# Editing a nanobody against MtaR

The target is MtaR, a bacterial LysR-family regulator of methionine biosynthesis and transport.

Target sequence: MTLQQLKYAIEVANRGSMNEAAKRLFISQPSLSNAMKDLEEELRITIFERTNKGISLSKEGAEFLAYARQVVEQAELLEARYLNAKPSPQHFSVSTQTMRSR

Starting nanobody, numbered sequentially along the chain: QVQLVEYGGGSVQAGGYLRLSCVASGSTSGIFEMGWYRQAPGKERELVASIVFERFTSYADSVKGRFTISRDNAKNTVYLQMNSLKPEDTAVYYCAALTATPGPREYWGQGTQVTVSS

A model of the two together, with the target as the first chain:
């Protein structure tokens, strides 16, 4: 299970369409579809179900995606903190009797 | 630790409309599903409508075409637009939320009364 697979699954859910998600991700629909099949096979669950109106979520898929969104959010916070963030604001050092403000 | 508060209940004549809202507060970032349940006196609580990730809606057969659920994540609020109300819709309406983290949990509001008179 990879962070990329989680990001792909979230985009499919956000768009409600494999084709639209692939466009937003700048990959082919077959590549996205295969990545989702690989993820579903590894987890031994069905995440996405086809319907007349496009894609719906299975009950297990909705729960999985709730976890996946939290994982991706934390990964993005890590990147913002350590890869793309400017240095933290300078903390003023005050006498030993003063707690740091935060 | 999610608190849910329902608004918009009341009394209306058959054929009328009401809009319920439910505001979530506390640790809301883990909420992936919100919904409305109802319980009439002497009956079991039943699902009315639910919404996952602002997109994937589900409705009880008895309300399809009359009720619409929607969610505004920026306000942590879920709405139930109830049109063409019937006396059979009379119940206490409960907001519910499901979280995935820190683990699966269900949260419930205190409920709001909806009364539809003929």
């Amino acid at each position: 299970m990879t962070l990329q697979q989680l990001k792909y699954a979230i985009e499919v859910a956000n768009r409600g369409s494999m084709n639209e998600a692939a466009k937003r991700l700048f990959i082919s629909q077959p590549s996205l579809s295969n990545a989702m099949k690989d993820l579903e096979e590894e987890l031994r669950i069905t995440i996405f179900e086809r319907t007349n109106k496009g894609i719906s979520l299975s009950k297990e898929g909705a729960e999985f995606l709730a976890y996946a969104r939290q994982v991706v959010e934390q990964a993005e916070l890590l990147e913002a903190r350590y890869l793309n963030a400017k240095p933290s604001p300078q903390h003023f050092s005050v006498s030993t009797q003063t707690m740091r403000s935060r | 630790q999610v608190q849910l508060v329902e608004y918009g209940g009341g009394s209306v004549q058959a054929g009328g409309y009401l809009r319920l809202s439910c505001v979530a507060s506390g640790s809301t970032s883990g909420i992936f599903e919100m919904g409305w349940y109802r319980q009439a006196p002497g009956k079991e609580r039943e699902l009315v409508a639910s919404i996952v990730f602002e997109r994937f809606t589900s409705y009880a057969d008895s309300v399809k075409g009359r009720f619409t659920i929607s969610r505004d994540n920026a306000k942590n609020t879920v709405y139930l637009q109830m049109n063409s109300l019937k006396p059979e819709d009379t119940a206490v309406y409960y907001c519910a939320a499901l979280t995935a983290t820190p683990g699966p949990r269900e949260y419930w509001g205190q409920g709001t009364q909806v009364t539809v008179s003929s």

Every structure and binding outcome here is computed, and none is measured.

## The CDR2 and CDR1 contacts

Would Arg55Asp be a step backward from the starting nanobody, the first reference? Yes, predicted binding worsens. The binder's Arg55 hydrogen-bonds to the backbone of target Asn14 and lies against Arg15 and Gly16. The mutant has no reliable pose, perhaps because aspartate is short and cannot donate that bond.

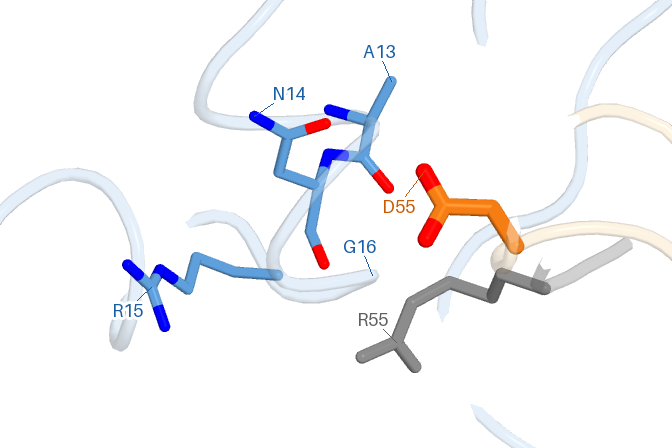
Arg55Asp is laid onto the reference pose, with the old side chain gray, the new one orange, and target Ala13 to Gly16 blue. In every panel, a dashed line is a polar contact in that particular model; the description keeps to bonds found in a majority of the models.

Before Gly30Ser goes on the order sheet, does it hurt binding? No, it is predicted to be essentially neutral, and the reference stays. Either residue only grazes target Gln70. Binder Thr101 trades packing against target Tyr67 and Gln70 for a hydrogen bond to Gln70, possibly an even exchange.

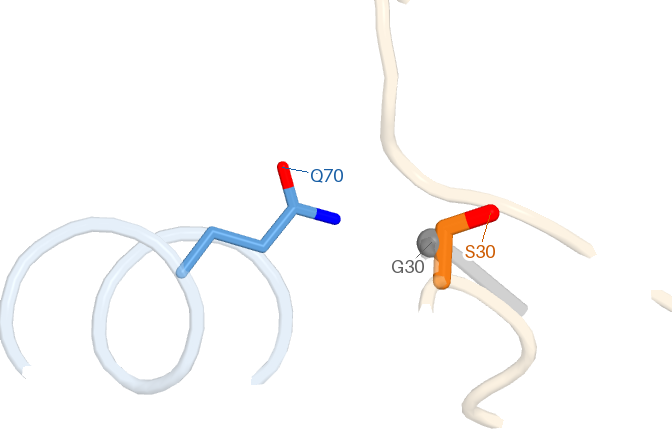
Gly30Ser is shown beside target Gln70.

What impact do Gly30Thr and Phe53Leu have together? Predicted binding strength decreases. Gly30 contributes little contact, but Phe53 rests against target Leu57 and the helix residues Leu65, Ala66 and Arg69. Losing the ring is the likelier cause, though this mutant cannot separate the edits and its placement is uncertain.

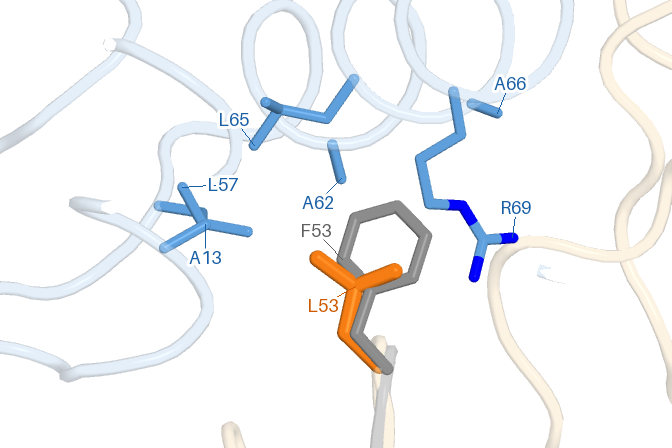
Phe53Leu is shown among target Leu57, Leu65, Ala66 and Arg69.

## The CDR2 rings and CDR3

Would Phe56Leu with Pro104Tyr set the binder back? Yes, modelled binding worsens, with no dependable pose. In the reference, Phe56 covers target Ala13 and the strand residues Ser56 and Leu57, while Pro104 brushes Tyr67. Either reduced coverage at 56 or added bulk at 104 could be responsible.

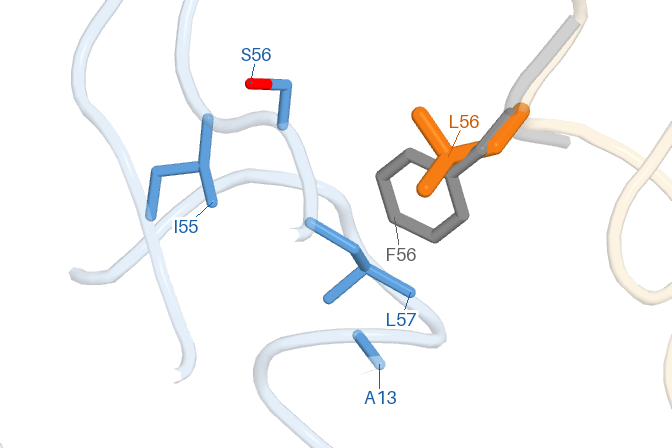
Phe56Leu is laid onto the reference pose near target Ala13, Ser56 and Leu57.

Does Phe53Leu alone hurt binding? Yes, predicted binding suffers and the pose becomes uncertain. Leucine is still hydrophobic, so the target patch around Leu57, Leu65 and Ala66 seems to need the reach or flat face of a ring as well.

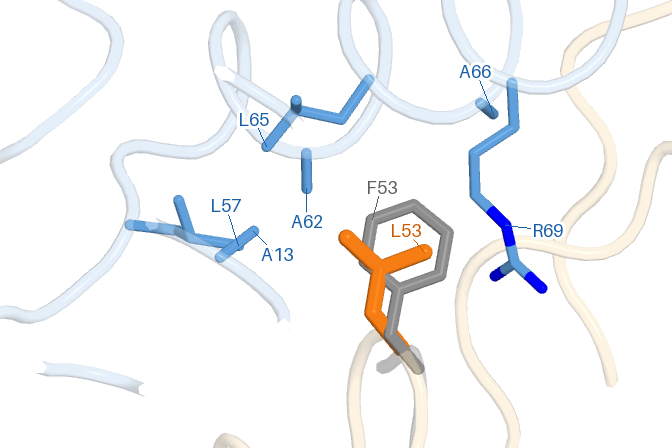
Phe53Leu is shown with target Leu57, Ala62, Leu65, Ala66 and Arg69.

How does Ala100Phe affect binding strength? It is predicted to decrease. Binder Ala100 nestles against target Ala66 and Tyr67, and its backbone hydrogen-bonds to Tyr67. The mutant cannot be placed with confidence, and a plausible reason is that a large ring prevents this close approach.

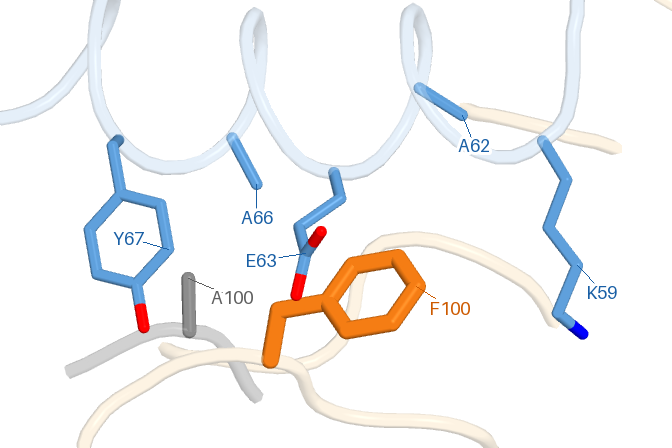
Ala100Phe is shown near target Glu63, Ala66 and Tyr67.

## The target's strand and neighboring helices

Would Ser29Gly with Phe56Asp be a step backward? Yes, computed binding worsens, leaving no trustworthy pose. Ser29 bonds to target Gln70 through its backbone, which glycine retains but may make more flexible. Aspartate brings a charge to where Phe56 meets nonpolar target Ala13 and Leu57. Both edits could contribute.

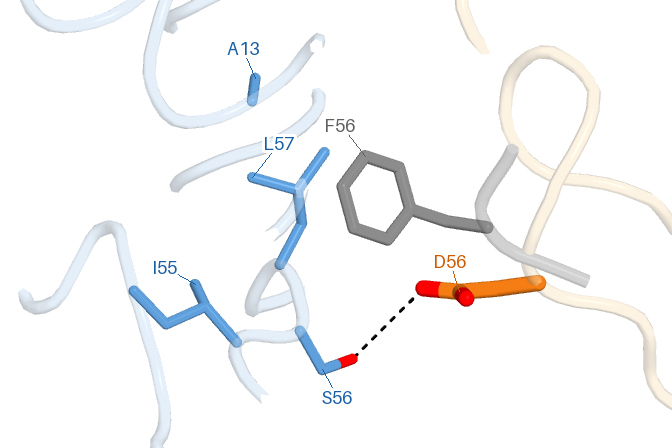
Phe56Asp is shown beside target Ala13, Ser56 and Leu57.

Before ordering Ser29Gly with Phe32Leu, should we expect harm? Yes, predicted binding suffers. Ser29 holds the backbone bond to target Gln70, and Phe32 lies along target Ala62, Glu63 and Ala66. The mutant's position is unresolved, and a looser loop, a smaller side chain or both may explain the loss.

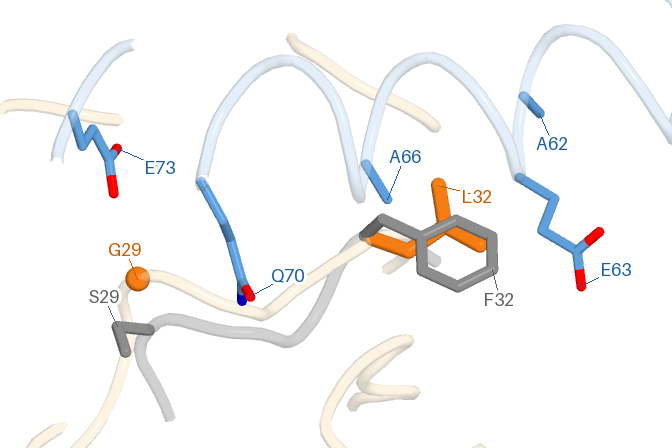
Ser29Gly and Phe32Leu are shown along target Ala62, Glu63, Ala66 and Gln70.

What does Phe56His do to binding strength? The predicted strength falls, and no clear pose emerges. Histidine keeps a ring, but a smaller, more polar one, which probably suits target Ala13 and Leu57 less well than phenylalanine.

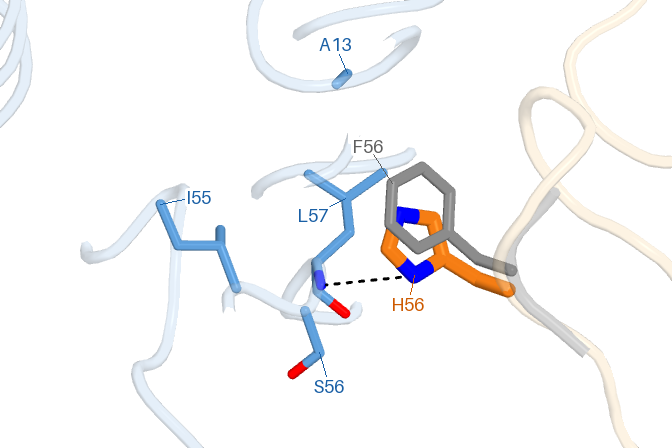
Phe56His is shown with target Ala13, Ile55, Ser56 and Leu57.

Would Phe53Leu with Arg55Asn lose ground? Yes, modelled binding worsens and the placement is unreliable. The edits replace the ring against target Leu65 and the long side chain reaching the target's Asn14 backbone. Phe53Leu is unfavorable alone, so the effect of asparagine remains unknown.

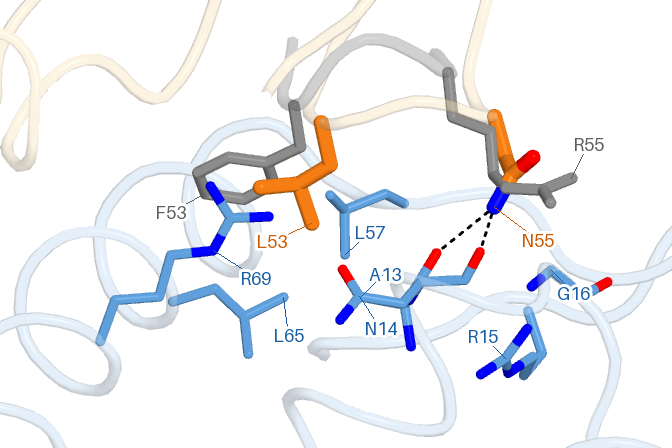
Phe53Leu and Arg55Asn are shown near target Asn14, Arg15, Leu57 and Leu65.

## CDR1 along the helix and CDR2 at the strand

Does Ser29Gln with Gly30Leu hurt binding? No, it is predicted to help, and this mutant becomes the reference. Gln29 packs against target Gln70 in place of the earlier backbone bond, and Leu30 meets Ala66 and Gln70 where glycine hardly reached.

Elsewhere, binder Glu33 gains a salt bridge to target Lys59 and Phe53 gains contact with Ala62, while Ala100 and Thr101 lose their packing on target Ala66 and Gln70, respectively. Fuller coverage of the helix may explain the gain, but neither edit can be credited alone.

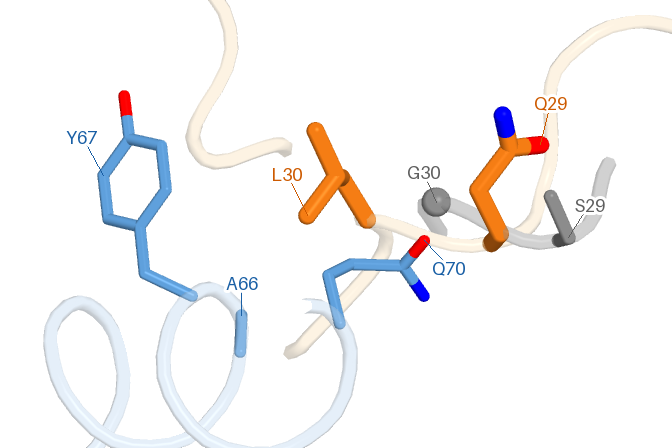
Ser29Gln and Gly30Leu are shown against target Ala66, Tyr67 and Gln70.

What is the impact of Phe32Ser? Predicted binding strength drops sharply, with no credible pose. In the reference, Phe32 spans target Lys59, Ala62 and Glu63. Serine is probably too small and polar to cover the alanine and the carbon stems of the charged residues.

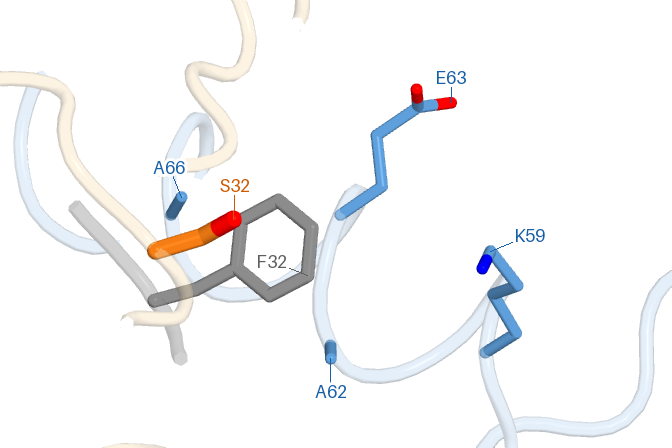
Phe32Ser is shown beside target Lys59, Ala62 and Glu63.

Would Phe56Ile be a step backward? Yes, predicted binding is far worse and the pose is uncertain. Binder Phe56 here touches target Ala13, Gly16, Ser56 and Leu57. Isoleucine is hydrophobic but branched, suggesting that shape matters on this surface too.

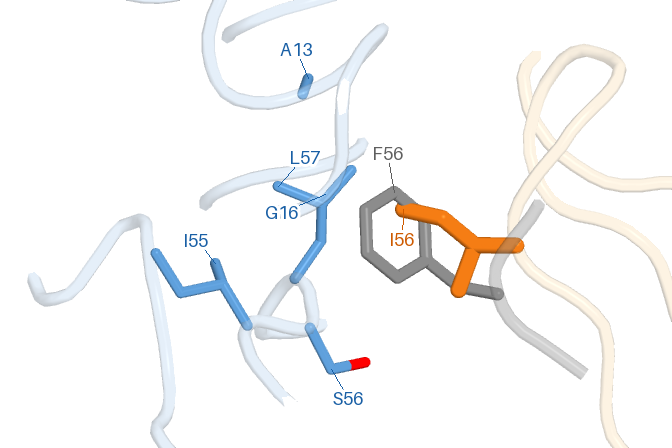
Phe56Ile is shown near target Ala13, Gly16, Ser56 and Leu57.

Before Phe32Tyr is ordered, does it hurt binding? No, it helps in the prediction and joins the reference. The ring keeps its packing on target Ala62 and Glu63, though not Lys59, and adds a hydrogen bond to Glu63. Tyrosine plausibly suits this partly charged surface by pairing a ring with a hydroxyl.

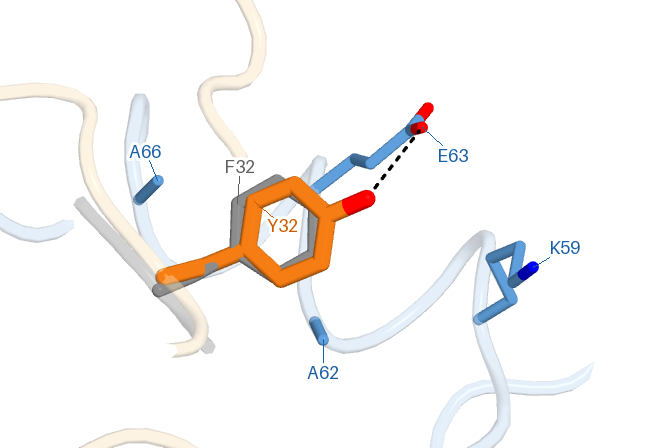
Phe32Tyr is shown with target Lys59, Ala62, Glu63 and Ala66.

## The base of CDR3 and the CDR2 loop

How does Leu98Lys affect binding strength? Predicted strength increases, and the edit is carried forward. Neither residue keeps steady contact with the target. Binder Gln29 gains a backbone hydrogen bond to target Gln70, while Tyr32 loses its bond to Glu63. These contacts do not clearly explain the improvement.

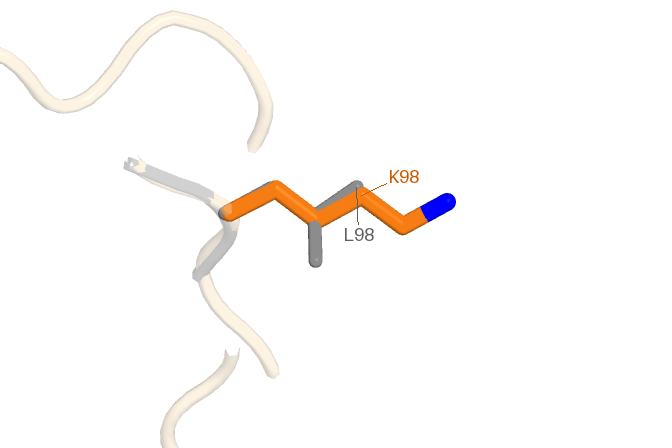
Leu98Lys is shown with no target residue close enough to draw.

Would Val52Thr with Phe53Leu set the binder back? Yes, computed binding is far worse, with no settled pose. Val52 only skims target Leu57 and Ala62, whereas Phe53 presses against both, along with Leu65, Ala66 and Arg69. The earlier single edit points to the lost ring, although threonine may add to the cost.

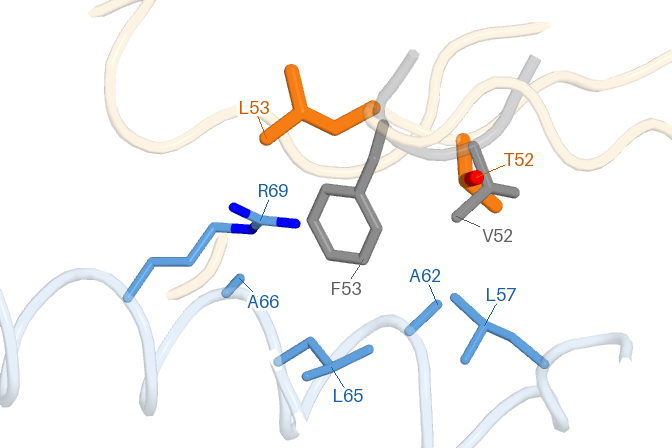
Val52Thr and Phe53Leu are shown among target Leu57, Ala62, Leu65, Ala66 and Arg69.

Does Arg55Phe hurt binding? Yes, predicted binding suffers. The hydrogen bond to the target's Asn14 backbone and the packing on Arg15 and Gly16 give way to glancing contact with Ala13 and Asn14. Like aspartate, phenylalanine has no side-chain donor, which may explain both losses.

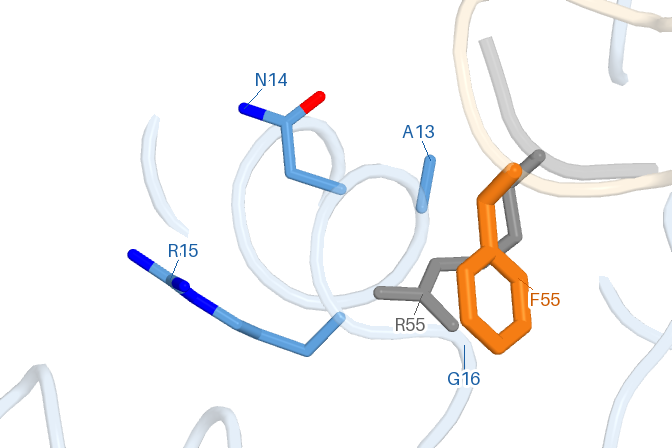
Arg55Phe is shown beside target Ala13, Asn14, Arg15 and Gly16.

## The whole interface

The best design carries Ser29Gln, Gly30Leu, Phe32Tyr and Leu98Lys. It is predicted to bind far better than the start, with moderate confidence in the modelled interface.

Final sequence: QVQLVEYGGGSVQAGGYLRLSCVASGSTQLIYEMGWYRQAPGKERELVASIVFERFTSYADSVKGRFTISRDNAKNTVYLQMNSLKPEDTAVYYCAAKTATPGPREYWGQGTQVTVSS

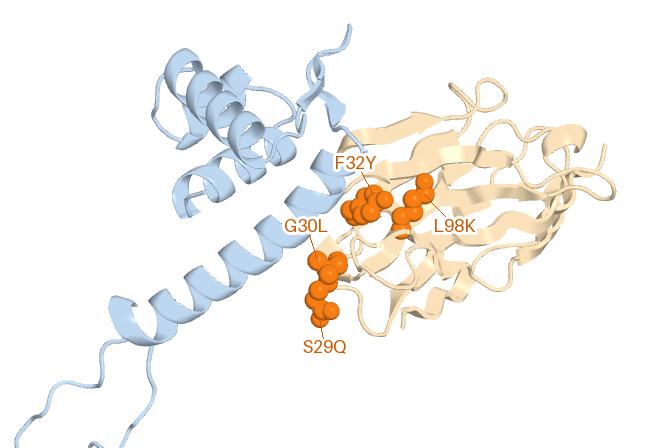
The final complex shows the target in pale blue, the binder in pale orange, and the changed side chains as orange spheres.

The predictions favor phenylalanine at binder positions 53 and 56, the first between target Leu57 and the Ala62 to Arg69 stretch of helix, the second against Ala13 and the strand. Beside them, they favor Arg55, a long hydrogen-bond donor that reaches the target's Asn14 backbone.

Along the helix, they favor a ring at binder position 32, preferably tyrosine, and the pair Gln29 and Leu30 over target Ala66, Tyr67 and Gln70. In CDR3, small Ala100 keeps its backbone bond to target Tyr67, and Lys98 is favored for unclear reasons. Binder Arg105 forms a salt bridge with target Glu63 in the final model, though no edit tests it.

The predictions argue against leucine at 53, aliphatic or polar replacements at 56, aspartate or phenylalanine at 55, a small polar residue at 32, and a bulky ring at 100.